Side-chain swaps in a nanobody designed against a HicA toxin

The target was a bacterial addiction module toxin of the HicA family.

Target sequence: MTRLRLVTYRELRKVAESCGFEWKRRQGSHNSFKNPEGRIIVIPDHGAQVIVRPLLRKILRDMGISVDEYHKILEKL

Starting nanobody, numbered sequentially along the chain: QLQLVESGGGLVQAGGSMRLSCAASRNIIGYRIGWHRQAPGKQRELVAKITIVSTDYADSVKGRFTISRDNTKNTVYLQMNSLKVEDTAVYYCAARAYASSRLYWGQGTQVTVSS

Structure prediction before any mutation:
């Protein structure tokens, strides 16, 4: 088991939706999501290419979830 | 703006059971939700919490209380079994969205356990 599991856009979108983020718009590869309190996050869609580790860490921080929560969410997908 | 309304409180004999409901004004996906209680003269305390991946309980209620949710009804429940006089309190529902520090509270529902 790796320290931080890397995923594609498709998987990270499901994590974001589990945290209440809803898709709003796309500009190029960048997909914007908004949670019930108006927080906006952006997730790039590069198909089968995983989201690089530094960007993934930033997006998890912006979702307000820990790495442990993130892994638990992935296990239940 | 999230609104929470508790219901289901009332008078119950010690050893009995009661189910509290917390109805939210909108979709509760994306919220951490908990039940708190405040007995007369005491500070409000967390009783049970439910997230997308876990449930947690205060030691004083473990094995007796169960928190659950129904996302289709935007409702969180607290099933309280084996009630004790010490469980007498006003019970409050509280919610906080992920990535937010804002905490929403309901008005509370009174639970009275008589011997």

All structures and outcomes described here were computed predictions, and none was checked by measurement.

Trial 1. We began with two swaps in the binder, isoleucine 29 to lysine and serine 100 to threonine, and the predicted call was enhanced binding. In CDR1, Ile29 had grazed the target's Glu17, Ser18 and Gly20, and Lys29 grazed only Glu17 and Ser18. In CDR3, Thr100 rested against target Glu37 just as serine had, while the binder's Ile52 gained contact with target Cys19. These small shifts did not reveal which swap helped. Both were kept, and this design became the parent, the running best on which further swaps were made.

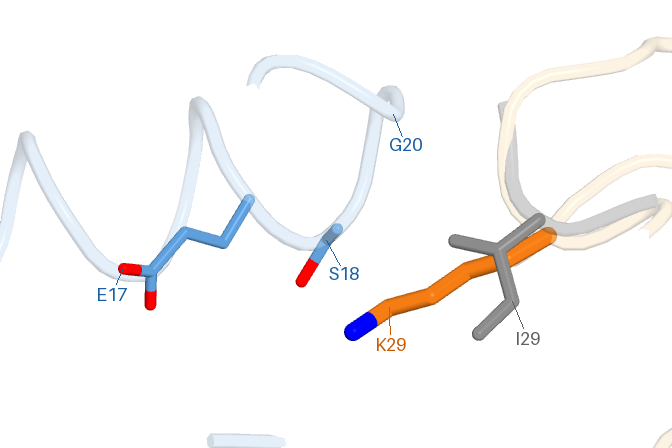
Isoleucine 29 to lysine, with the old side chain gray, the new one orange, and target Glu17, Ser18 and Gly20 blue. Here and below, any dashes link polar atoms that lie close in one sampled model; the text goes by what most predictions agree on, which may be fewer bonds.

Trial 2. With threonine 100 to histidine, the modelled interaction lost a great deal of strength against the parent. Threonine had leaned on target Glu37, but histidine found no stable partner. Despite some new contacts elsewhere, the binder's Ile52 left target Ser18, and its Tyr98 lost both its packing against target Cys19 and its backbone hydrogen bond to target Asn35. The ring seemed to have unsettled the wider interface.

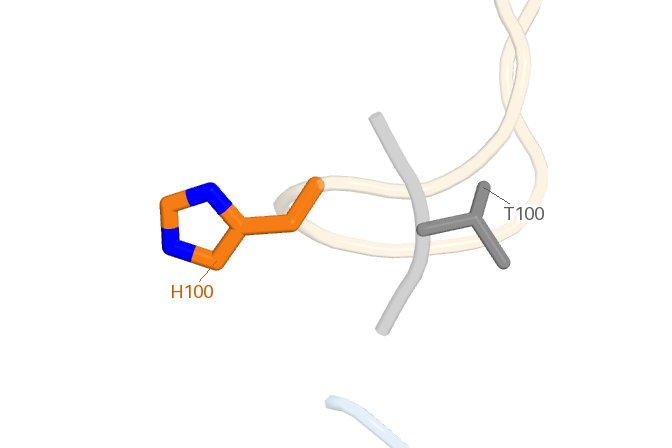
Threonine 100 to histidine, with the old binder laid onto the new pose and no target residue near enough to draw.

Trial 3. Next came alanine 99 to phenylalanine with tyrosine 104 to asparagine, a large predicted regression from the parent. Ala99 had nestled against target Met63, its backbone hydrogen-bonded to that residue's backbone and to target Arg39. Phe99 lay against target Arg39 and Gly64 without those bonds. Further along CDR3, Tyr104 had packed against and hydrogen-bonded to target Glu37, which the shorter asparagine scarcely reached. Either loss could have accounted for the result.

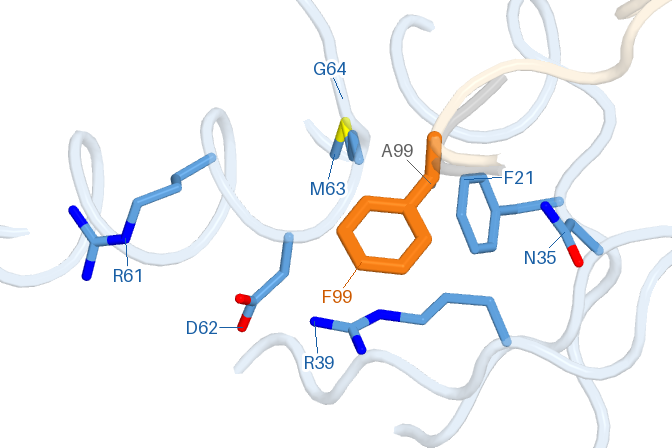
Alanine 99 to phenylalanine, among target residues including Arg39, Met63 and Gly64.

Trial 4. Taken on its own, isoleucine 52 to valine appeared to favor binding in the prediction. This CDR2 residue had touched the target's Ser18 and Cys19, and as valine it touched Ser18 and Ile73, both in helices. Valine kept the branched, hydrophobic shape with one carbon fewer, which may have fitted better between those helices. Val52 was carried forward into the new parent.

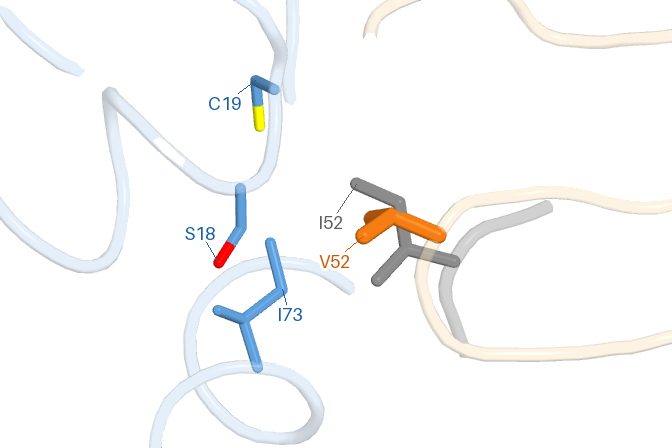
Isoleucine 52 to valine, beside target Ser18, Cys19 and Ile73.

Trial 5. Once tyrosine 31 to threonine was made, binding was expected to be far poorer than the parent's. Tyr31, in CDR1, had lain against Pro36 and hydrogen-bonded to Glu37 in a target loop. With threonine, the binder could not be placed reliably on the target. Threonine still offered a hydroxyl, but presumably lacked both the reach to the glutamate and a flat face to cover the proline.

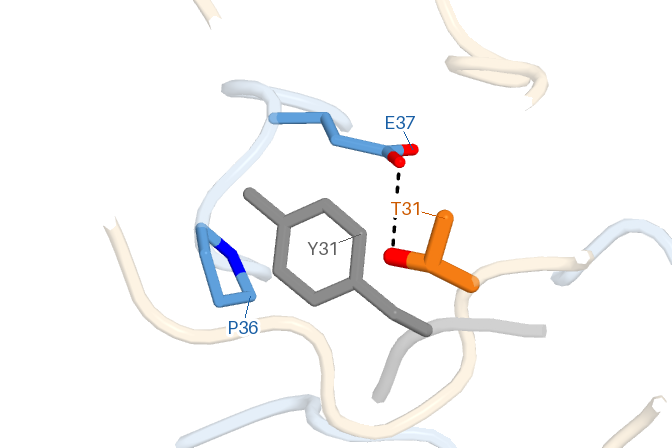
Tyrosine 31 to threonine, beside target Pro36 and Glu37.

Trial 6. We then looked at tyrosine 31 to valine, and the predicted call was sharply reduced binding. The parent's contacts with target Pro36 and Glu37 gave way to a complex too uncertain to interpret. A small hydrophobic side chain had now failed like a small polar one, suggesting that this position depended on tyrosine's length and ring, and perhaps on the hydroxyl at its tip.

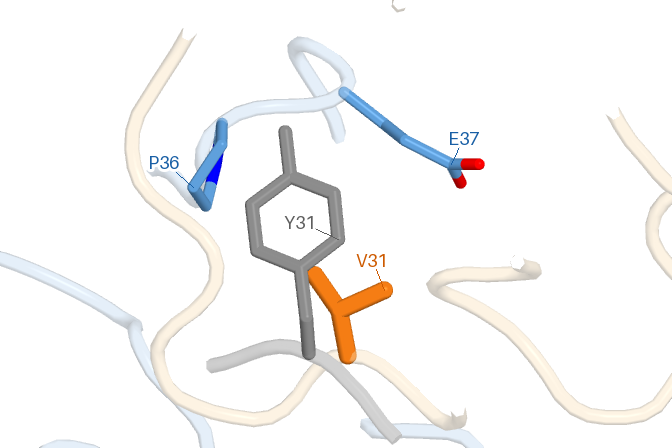
Tyrosine 31 to valine, with target Pro36 and Glu37.

Trial 7. The variant combining tyrosine 31 to tryptophan and alanine 99 to tyrosine made a much weaker predicted interaction than the parent. No dependable arrangement of the two proteins emerged. Tryptophan removed the hydroxyl that had served target Glu37, and tyrosine added bulk where the binder's backbone had met that of target Met63. Both were plausible causes, and the trial could not separate them.

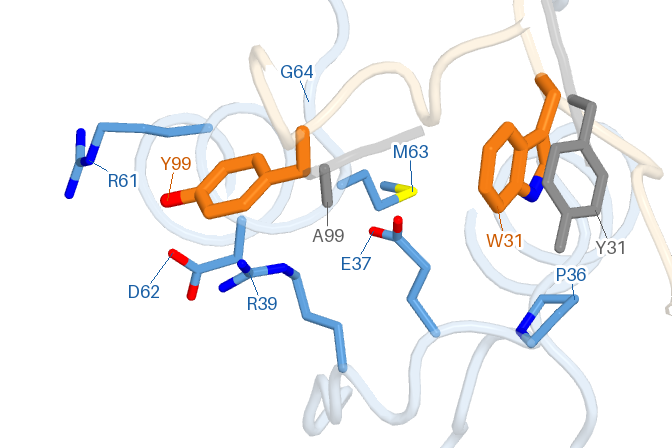
Tyrosine 31 to tryptophan and alanine 99 to tyrosine, with target residues including Pro36, Glu37, Arg39 and Met63.

Trial 8. Tyrosine 98 to histidine registered as a large computed step back from the parent. In CDR3, Tyr98 had packed against target Cys19 and Ile65, with a backbone hydrogen bond to target Asn35. Histidine instead lay against the target's Arg39 and Gly64 and bonded to the backbone of its Arg61 and Gly64. The binder's Lys29 gained contacts, but its Arg26 and Tyr31 lost their links to target Glu37, and its Ala99 lost the bond to target Met63. The smaller, more polar ring apparently could not hold the hydrophobic site.

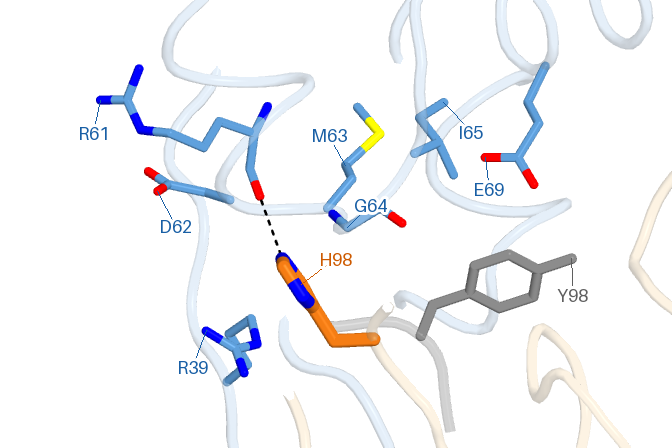
Tyrosine 98 to histidine, among target residues including Arg39, Arg61, Gly64 and Ile65.

Trial 9. By itself, threonine 100 to serine appeared about neutral for predicted binding. Both side chains sat against target Glu37, so threonine's extra methyl group seemed to add little. Because this reversed one swap from trial 1, it hinted that the binder's Lys29 had supplied that earlier gain, although position 52 had changed in between. The parent kept Thr100.

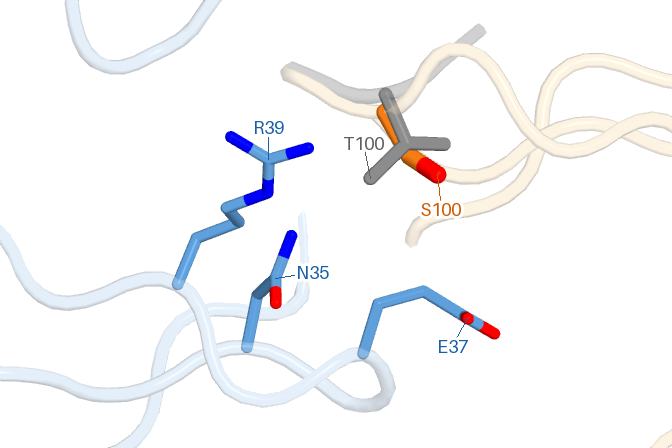
Threonine 100 to serine, near target Asn35, Glu37 and Arg39.

Trial 10. With glycine 30 to lysine in place, binding was predicted to be much poorer than the parent's. This CDR1 glycine had only brushed target Cys19 and Gly20. Lysine pressed against Gly20 and hydrogen-bonded to the backbone of target Glu17, while the binder's Val52 came away from target Ser18. The new contacts probably came at the price of crowding, or of a loop shape that glycine adopted more easily.

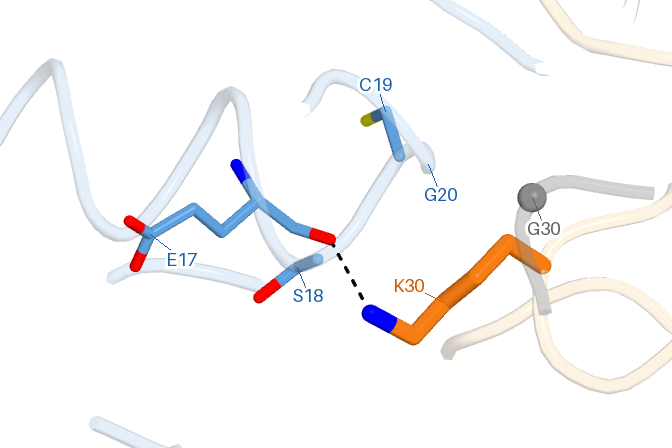
Glycine 30 to lysine, alongside target Glu17, Ser18, Cys19 and Gly20.

Trial 11. We turned to tyrosine 98 to phenylalanine with threonine 100 to serine, and the prediction was reduced binding. Phe98 preserved the packing with target Cys19 and Ile65 and the backbone bond to target Asn35. Ser100 only skimmed target Glu37, and the binder's Lys29 gained contact with target Ser18. Since serine alone had been neutral, suspicion fell on the missing tyrosine hydroxyl, though the contacts at position 98 did not show why.

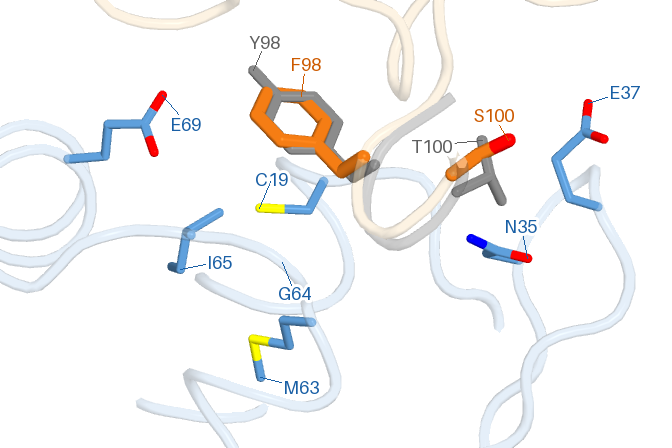
Tyrosine 98 to phenylalanine and threonine 100 to serine, with target residues including Cys19, Asn35, Glu37, Ile65 and Glu69.

Trial 12. The computed interaction of the tyrosine 104 to arginine variant fell far below the parent's in strength. Tyr104 had given target Glu37 both a hydrogen bond and a ring to rest against. A positive charge might have seemed a natural partner for glutamate, yet no trustworthy complex was obtained. Charge alone apparently could not replace the shape of the tyrosine.

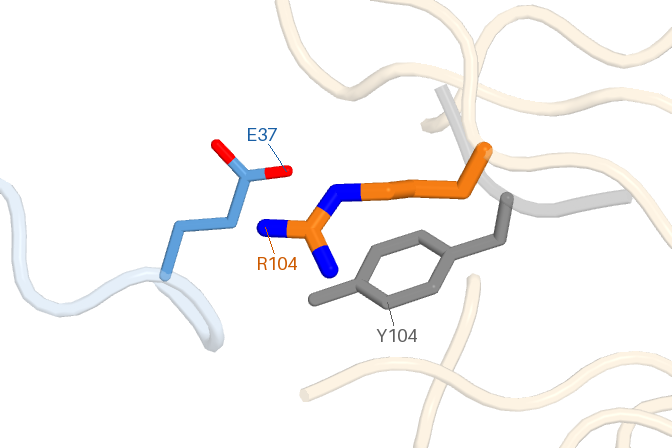
Tyrosine 104 to arginine, with target Glu37.

Trial 13. Then came glycine 30 to lysine with tyrosine 104 to histidine, a steep predicted decline from the parent. Lys30 again met target Gly20 and the backbone of target Glu17. His104 kept a hydrogen bond to target Glu37 but lost tyrosine's packing. The binder's Arg26 and Tyr31 also lost their bonds to that glutamate, and its Val52 left target Ser18. Lysine had been very costly alone, so histidine's share remained unknown.

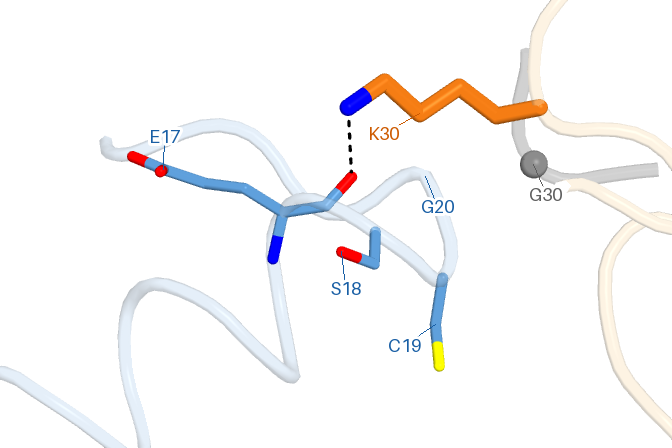
Glycine 30 to lysine in the double swap, near target Glu17, Ser18, Cys19 and Gly20.

Trial 14. Taken alone, alanine 99 to glycine appeared to improve modelled binding over the parent. Removing the methyl group gave up packing against target Met63 but preserved the hydrogen bond between the two backbones. The salt bridge from binder Arg26 to target Glu37 also disappeared, so the contacts did not explain the gain. Glycine may have let CDR3 settle with less strain. Gly99 joined the parent.

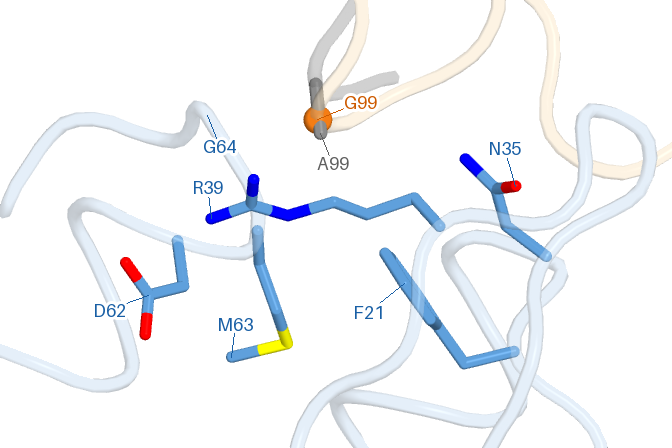
Alanine 99 to glycine, among target residues including Asn35, Arg39 and Met63.

Trial 15. When glycine 30 to methionine and glycine 99 to aspartate were made together, binding was expected to be far poorer than the new parent's. Gly30 had lightly touched target Cys19 and Gly20, and Gly99 had bonded to the backbone of target Met63. The variant had no reliable placement. Both swaps added side chains where space seemed scarce, and aspartate also brought a charge, but neither could be singled out.

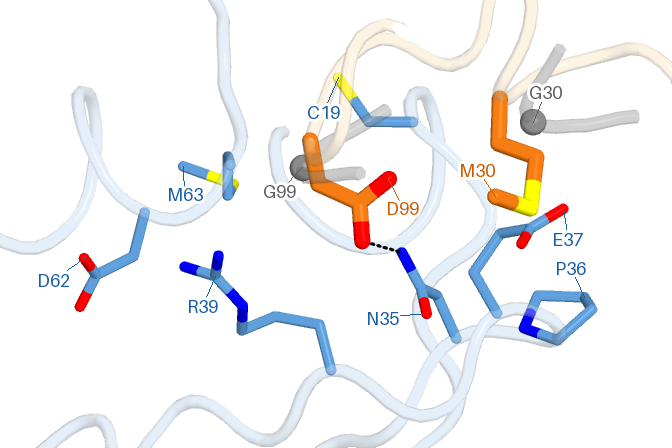
Glycine 30 to methionine and glycine 99 to aspartate, with target residues including Cys19, Pro36, Arg39 and Met63.

Trial 16. We looked at valine 52 to methionine, for which the predicted call was weaker binding. In the current parent, Val52 sat against target Ile73. Methionine lost that contact and made only glancing ones with target Ser18 and Lys76. Together with the earlier isoleucine, this suggested that the site suited a compact hydrophobic residue better than a longer one.

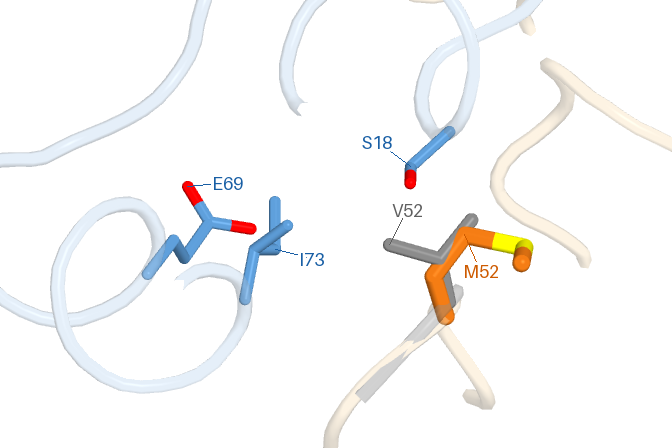
Valine 52 to methionine, near target Ser18, Glu69 and Ile73.

Trial 17. With threonine 100 to arginine, the predicted interaction lost strength against the parent. Arginine kept the contact with target Glu37 and added a hydrogen bond to its backbone, and the binder's Ala97 also reached that glutamate. However, Arg100 lay against target Arg39, bringing two positive charges together. Repulsion may have outweighed the gains, and the earlier histidine suggested that bulk was also unwelcome here.

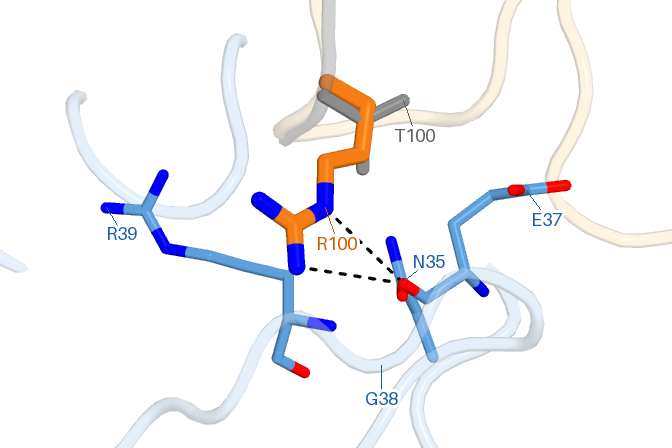
Threonine 100 to arginine, beside target Asn35, Glu37, Gly38 and Arg39.

Trial 18. Glycine 30 to isoleucine came out as a large computed regression from the parent. Where glycine had hardly met the target, isoleucine packed against target Gly20 and Pro36. The binder's Val53 gained contact with target Lys76, but its Tyr31 lost the hydrogen bond to target Glu37. A hydrophobic side chain had now failed here as a charged one had, pointing to a need for glycine's small size or backbone freedom.

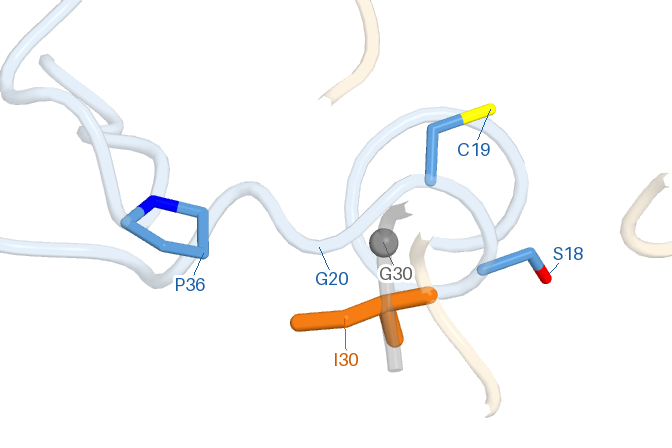
Glycine 30 to isoleucine, with target Ser18, Cys19, Gly20 and Pro36.

Trial 19. On its own, tyrosine 98 to tryptophan appeared strongly unfavorable for predicted binding. In this parent, Tyr98 packed against target Cys19, Ile65 and Glu69 and also hydrogen-bonded to Glu69. Tryptophan retained the packing and the backbone bond to target Asn35, but not the bond to Glu69. The binder's Arg26 and Ala97 gained contacts with target Glu37, while its Val52 lost target Ile73. The missing hydroxyl and the larger ring probably both contributed, and the parent stood.

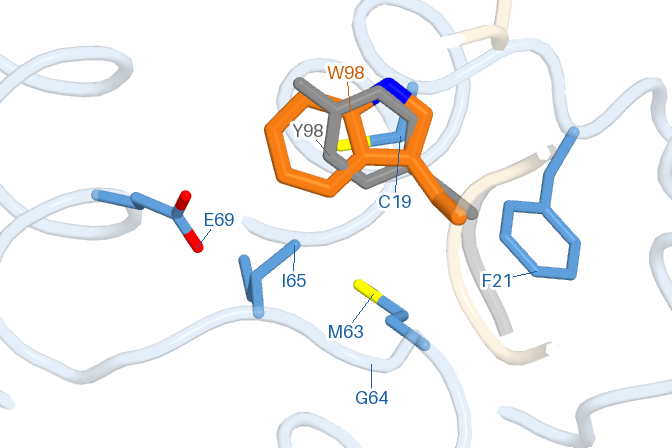
Tyrosine 98 to tryptophan, among target residues including Cys19, Ile65 and Glu69.

The best design overall came from trial 14 and was predicted to bind far better than the starting nanobody. It carried isoleucine 29 to lysine, isoleucine 52 to valine, alanine 99 to glycine and serine 100 to threonine.

Final sequence: QLQLVESGGGLVQAGGSMRLSCAASRNIKGYRIGWHRQAPGKQRELVAKITVVSTDYADSVKGRFTISRDNTKNTVYLQMNSLKVEDTAVYYCAARAYGTSRLYWGQGTQVTVSS

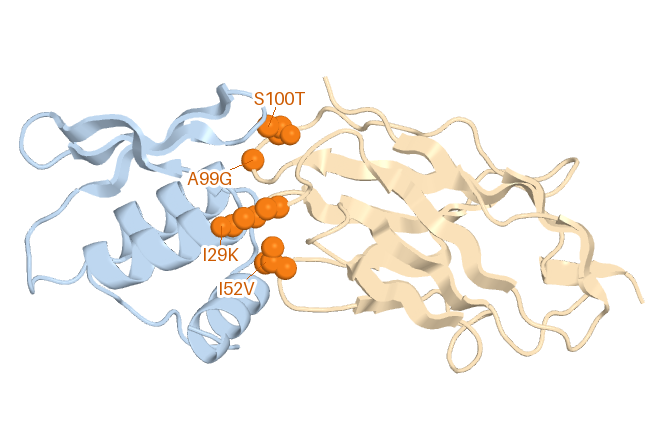
The whole final complex, with the target pale blue, the binder pale orange and the side chains that differ from the start as orange spheres.

The predictions favored an interface built on three binder tyrosines, each supplying both packing and a hydrogen bond. Tyr31 and Tyr104 converged on target Glu37, with Tyr31 also covering target Pro36. Tyr98 lay against target Cys19 and Ile65 and bonded to target Asn35 and Glu69, and no variant with another aromatic residue there matched it. The binder's Arg32 formed a salt bridge with target Glu69 and bonded to the backbone of target Gly64, while its Val53 met target Lys72 and Ile73, although neither position was varied.

Around those anchors, the predictions favored small residues on the binder: glycine at 30 and 99, a compact valine at 52, and threonine or serine at 100. Lysine at 29 may have helped, on indirect evidence. They argued against replacing the tyrosines, adding a large side chain at 30, lengthening residue 52, or putting bulk or positive charge at 100 near target Arg39. Larger residues at 99 looked risky too, but were tried only alongside other swaps. Extra contacts were a poor guide to predicted binding, and both single swaps that improved it made a side chain smaller.